The target is a polymerase beta nucleotidyltransferase domain-containing protein from Candidatus Hakubella thermalkaliphila. Its site spans a helix rich in aromatic residues and the neighbouring strands, with charged residues around the edges. The binder is a helical minibinder of 73 residues.

Target sequence: MGEKRLADKNVESGRREQQLERKSLLWRQAVTQFIDLLKETYGTNFCQAILFGSRAREDAEKVSDVDILVVLRDYRDYWAELHRVADLAYASTFDSDIPVVISAFPIRESEYYQEETPLLLNVRREGVRVG

Starting binder sequence: EEEEEEEEEEEEEERKELYVESYFKQLIMGLRNELAEAKENGDDDLYNEYLNMLENPDDLRDYAKEFVERRMQ

Predicted starting complex, target first:
């Protein structure tokens, strides 16, 4: 179990704490499946995937989405890629019966490294590469 | 038994609402990104089209809801 999987088991842990631990394992499973689907779908056009937002900061809320930036080498139609990554996110969560939500955002590799929007500055500062 | 089914249905509905908010967020971020690109390219018609969509978020939310509900059928 990695650093984000709190391997210390608390025998006294309440139902809520056990549910949070279970959900933490499930969202990581969904992300792994999502990354696999991204690699299968995009091949060499897939550059990397970066977790950001509340999950990168370790949010213990009951239900929260998993924000993932999907860096692609290039694309012609942003909206087509938005729809495609959203569909892959649904396949890795809803279709797989994993009770988490992945919010996926495609971006060109050149934009990821060159633009300095508040979002991208935050992703570069606190984002965690997951694929 | 029946109370457990009600809680499960409520959690599923809450989850569906999160998918709608997720896709709505993706649409908004995409529109802002493409608006900036349209401005940089000097495409005034596309810029105004995207700006109009951003100014009507209820329409975007309705679109997101229909998309998510169809995908989850």

Every structure and verdict here reflects a computed prediction of the interface, not a laboratory measurement. Each design is compared with the parent sequence, the best so far, and its replacements are carried forward only if the design is expected to help. All replacements are in the binder.

Problem: What follows from N33H in the first helix and F67W in the third?

Solution: The pair is expected to help and joins the parent sequence. N33 only grazes target Y78, whereas H33 rests against it and hydrogen bonds to target E111. W67 keeps the contacts with target H83 and Y90, reaches A86 and adds a hydrogen bond to H83. Either replacement could account for the gain.

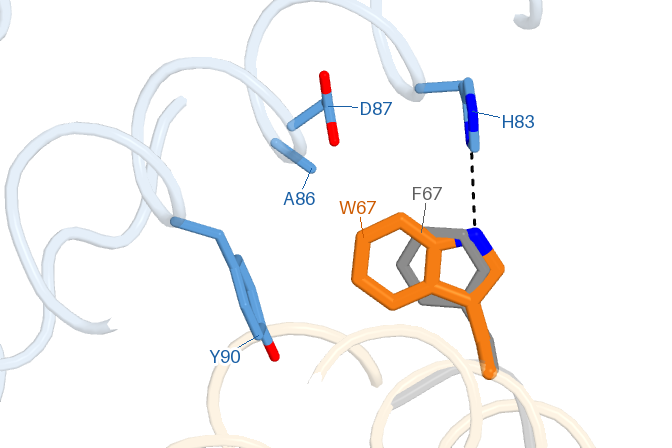
F67W near target H83, A86, D87 and Y90, with the old side chain gray, the new one orange and target residues blue. In every panel, a dashed line is a polar contact in that particular model; the text goes by what most predictions agree on, which may be fewer bonds.

Problem: How does E34L, in the first helix, fare?

Solution: It is expected to make little difference. Leucine lies against target Y78 and W79 as glutamate does, while binder Y50 loses its hold on W79. The parent sequence stands.

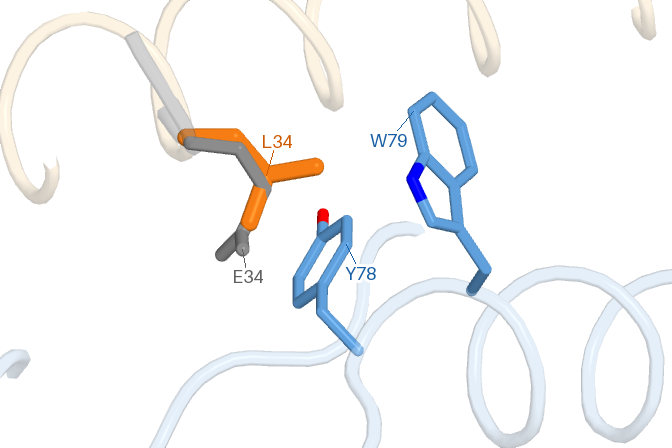
E34L beside target Y78 and W79.

Problem: What about E34Q at the same position?

Solution: This replacement is expected to help, and it is kept. Glutamine also touches target Y78 and W79, and distant binder R15 gains a salt bridge to target D97. A neutral, polar side chain may suit this aromatic patch, but removing the charge cannot be the whole explanation, since leucine does that too.

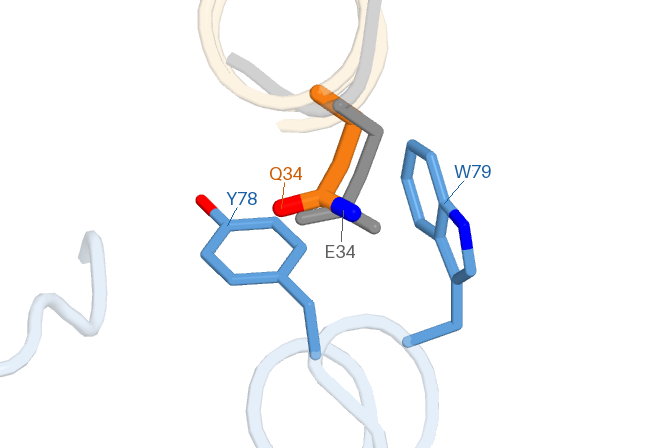
E34Q beside target Y78 and W79.

Problem: What happens with L31M and Q34Y, plus Y50S in the second helix?

Solution: Together they are expected to hurt badly. M31 still touches target W79, and Y34 trades contact with target Y78 for hydrogen bonds to D77 and the W79 backbone. S50 loses the tyrosine's packing and hydrogen bond with W79. The fit around that tryptophan may suffer, though no single replacement can be blamed.

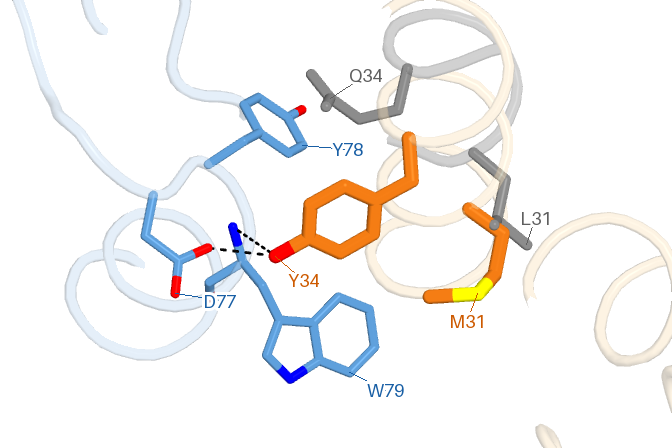
Q34Y and L31M near target D77, Y78 and W79.

Problem: How does a design with Y19S, W67Y and R71Y compare?

Solution: It is expected to hurt greatly. In the first helix, Y19 nestles among target Y90, F94 and V101 and hydrogen bonds to T93 and nearby backbone; little serine hardly reaches this patch. In the third helix, Y67 swaps packing for a hydrogen bond to target D87, while Y71 loses the arginine's salt bridges to target D87 and D95.

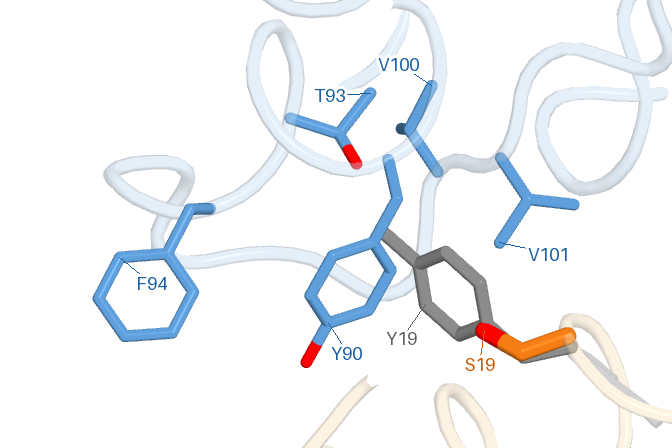
Y19S among target Y90, T93, F94, V100 and V101.

Problem: What do R15L, Y23V and M72I do together?

Solution: They are expected to hurt. L15 touches target P99 but gives up the D97 salt bridge and backbone hydrogen bonds. V23 loses the tyrosine's contacts with target L82 and A86 and its hydrogen bond to H83, probably for lack of reach and a hydroxyl. I72 meets target F94 as methionine does.

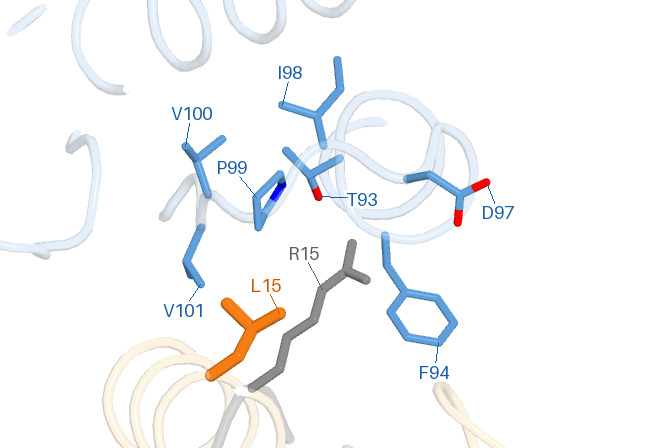
R15L near target T93, F94, D97 and P99.

Problem: What is the effect of L27S with Y50F?

Solution: The pair is expected to hurt severely. S27 makes firmer contact with target W79 than leucine does, but F50, lacking the hydroxyl that bonds to W79, has no lasting target contact. Binder E37 also loses its salt bridge to target R108. The E34L design tolerates losing the Y50 contact, so that loss alone may not explain the result.

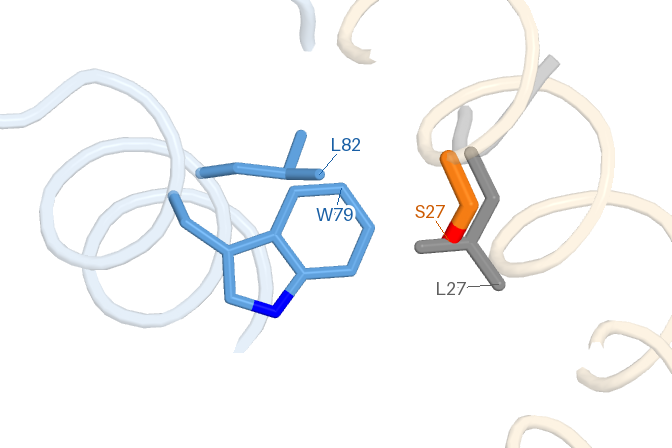
L27S beside target W79 and L82.

Problem: How do R15L, K25S and E37Q, all in the first helix, turn out?

Solution: They are expected to hurt substantially. Each removes charge pairing: position 15 with target D97, position 25 with target D65 and D67, and position 37 with target R108. Binder H33 also loses its contacts. Charge complementarity probably matters, though these positions need not contribute equally.

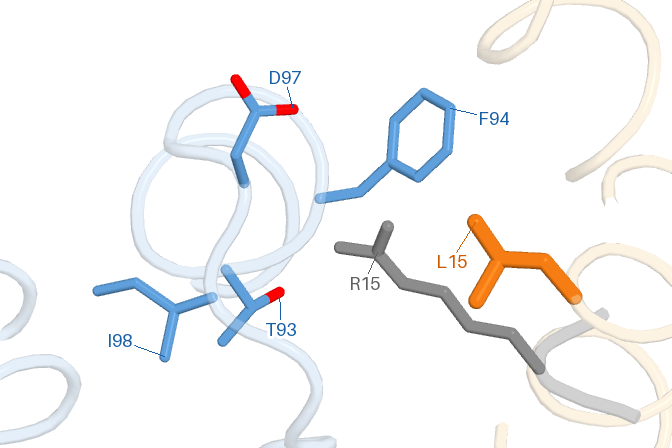
R15L near target T93, F94, D97 and I98.

Problem: What comes of the neighbouring replacements S22N and Y23Q?

Solution: This design is expected to hurt a great deal. N22 presses against target V101 and S103 without the serine's hydrogen bond to S103. Q23 merely brushes target H83 and A86, where tyrosine makes firm contacts. Crowding at one position and lost ring surface at the other are plausible causes.

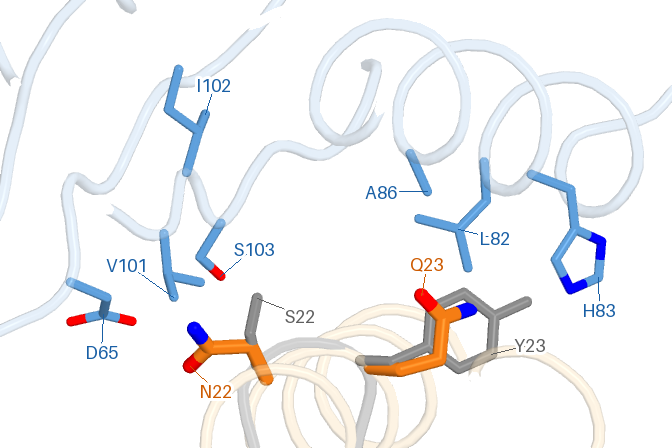
S22N and Y23Q near target H83, A86, V101 and S103.

Problem: What results from E1S, R15Q and M29V?

Solution: The combination is expected to help and becomes the parent sequence. Position 1, in a loop, has no lasting target contact either way. Q15 gives up the arginine's contacts with target T93, F94 and D97, while V29 keeps target F105 but loses F52 and L119. The contacts do not explain the gain, but they suggest R15 is dispensable.

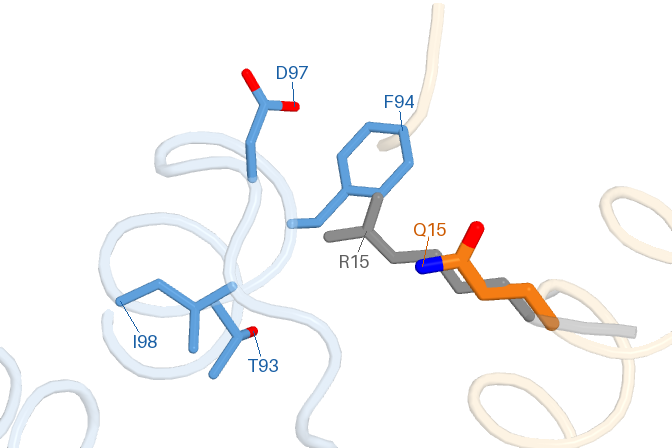
R15Q near target T93, F94, D97 and I98.

Problem: How does the binder respond to Y19N with S22Y?

Solution: These replacements are expected to hurt badly, and the binder can no longer be placed reliably on the target. The new contacts are therefore unknown. Removing the ring beside target Y90 and F94 while adding bulk beside target S103 may prevent the first helix from seating.

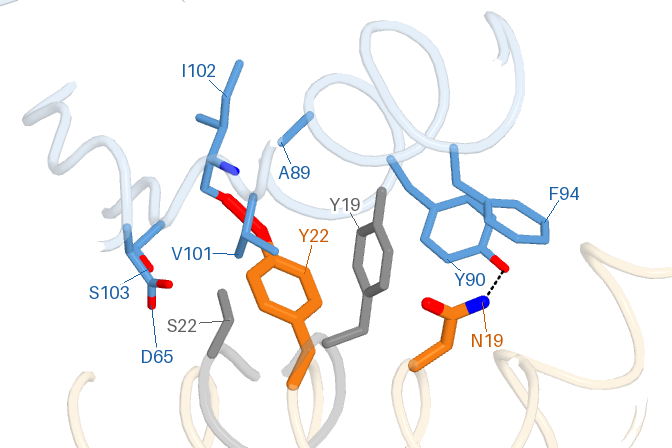
Y19N and S22Y with target Y90, F94, V101 and S103.

Problem: What does N41D do in the first helix?

Solution: No real change is expected, and it is not kept. Neither side chain engages the target steadily, which probably explains why the added charge matters little.

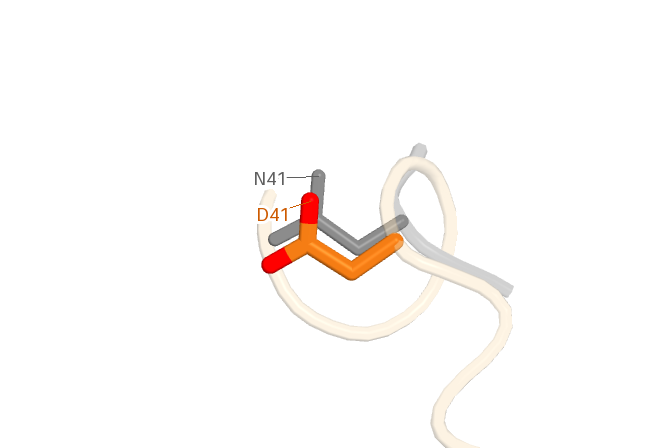
N41D, with no target residue close enough to draw.

Problem: What is the outcome of E37Y?

Solution: On its own, it is expected to hurt greatly. Tyrosine lies against target R108 and E111 but cannot form the glutamate's salt bridge to R108. Binder H33 loses contact with target Y78, and binder Q34 and Y50 lose interactions with target W79. The acid appears valuable despite the like charge of E111 nearby, although tyrosine's bulk may also be disruptive.

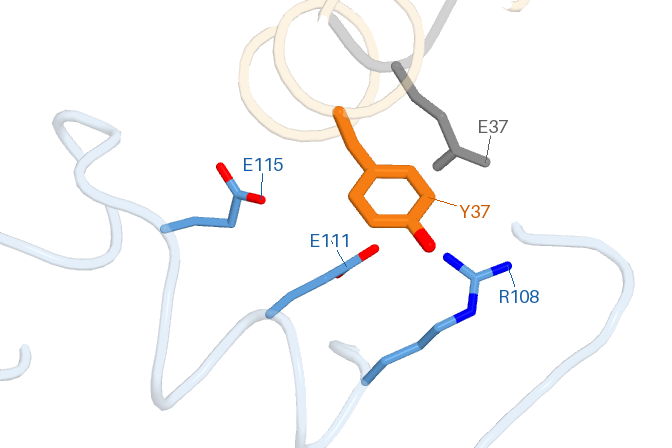
E37Y near target R108, E111 and E115.

Problem: How do Y19L, L27D and H33K fare together?

Solution: They are expected to hurt. L19 preserves the hydrophobic contacts with target Y90, F94 and V101 but none of the tyrosine's hydrogen bonds. D27 puts a charge near nonpolar target W79 and L82. These possible costs seem to outweigh the salt bridges that K33 gains with target E111 and E115.

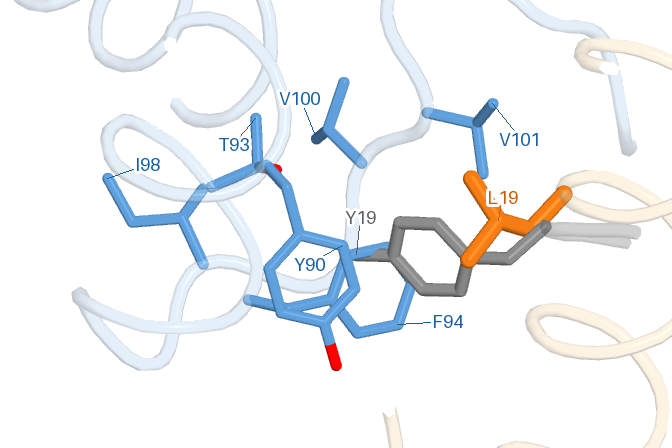
Y19L among target Y90, T93, F94, V100 and V101.

Problem: What happens when Q26F, H33F and E37Q are combined?

Solution: The set is expected to hurt severely. F26 covers target L82 and the strand from S103 to F105 but loses the hydrogen bond to the A104 backbone. F33 cannot hydrogen bond to target E111, and Q37 loses the salt bridge to target R108. Nonpolar surface seems a poor substitute for these polar links.

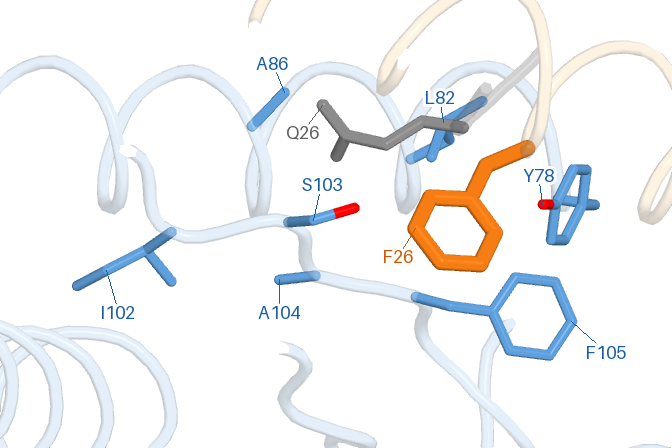
Q26F near target Y78, L82, S103, A104 and F105.

Problem: How does L31Y compare with the parent sequence?

Solution: It is expected to neither help nor hurt, so leucine stays. Both side chains lean on target W79, suggesting room for a ring but no reward for one.

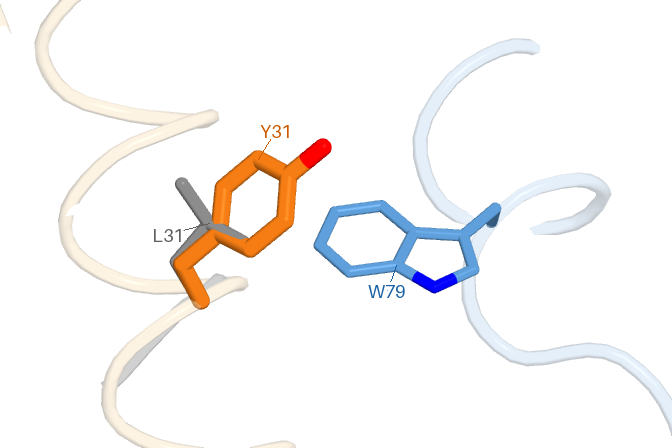
L31Y beside target W79.

Problem: What follows from S22I with L31A?

Solution: The pair is expected to hurt substantially. I22 touches target D65 and V101 in place of the hydrogen bond to S103, and A31 no longer reaches target W79. Every design that enlarges position 22 fares poorly, hinting at a tight space, although none changes it alone.

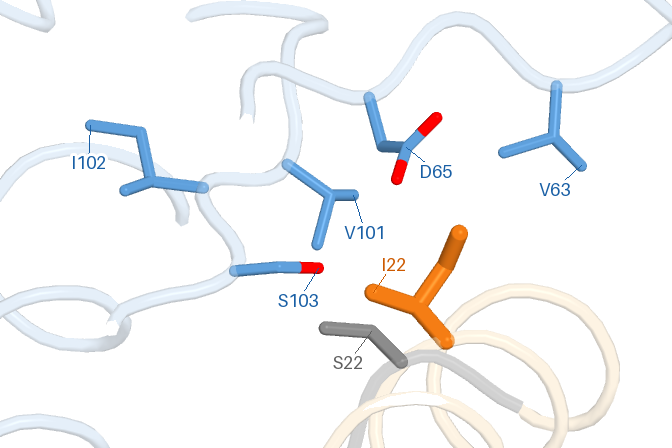
S22I near target D65, V101 and S103.

Problem: What is the effect of E40K with R70E?

Solution: The expected effect is about neutral, and neither is kept. K40 turns a like-charge approach to target E115 into a salt bridge. Position 70 stays off the target, but neighbouring binder R71 loses its salt bridge to target D95 and its hydrogen bond to the D87 backbone. Gain and loss may cancel.

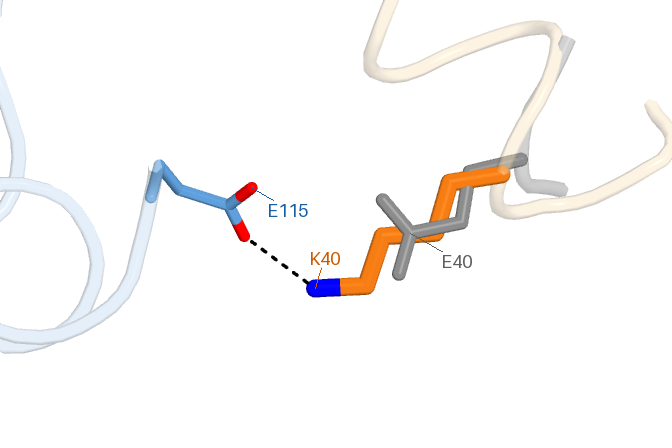
E40K beside target E115.

The best design overall carries E1S, R15Q, M29V, N33H, E34Q and F67W. It is predicted to be far better than the start, with a confidently modelled interface.

Final binder sequence: SEEEEEEEEEEEEEQKELYVESYFKQLIVGLRHQLAEAKENGDDDLYNEYLNMLENPDDLRDYAKEWVERRMQ

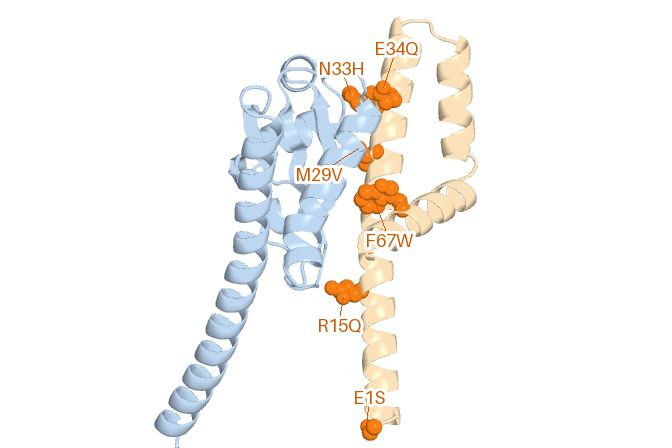
The whole final complex, with the target pale blue, the binder pale orange and side chains that differ from the start as orange spheres.

The predictions favor a binder whose first helix combines packing with well-placed polar groups. Tyrosine suits position 19, with its ring against target Y90, F94 and V101 and its hydroxyl available for hydrogen bonds, and also position 23, beside target L82, H83 and A86. Along the target strand, small binder S22 bonds to S103 and binder Q26 to the A104 backbone, while valine suffices at position 29. Binder K25 and E37 supply charges opposite to target D65 and D67, and to target R108, respectively.

Around target Y78 and W79, the favored binder residues are leucine or tyrosine at 31, histidine at 33, glutamine at 34 and tyrosine at 50. In the third helix, binder W67 covers target A86 and Y90, and binder R71 pairs with target D87 and D95. The preferences for Q34 and E37 rest on single replacements, while most others are inferred from combinations. The predictions argue against enlarging position 22, shrinking the interface tyrosines, or trading the salt bridges at 25, 37 and 71 and the hydrogen bonds at 26 and 33 for side chains that cannot make them.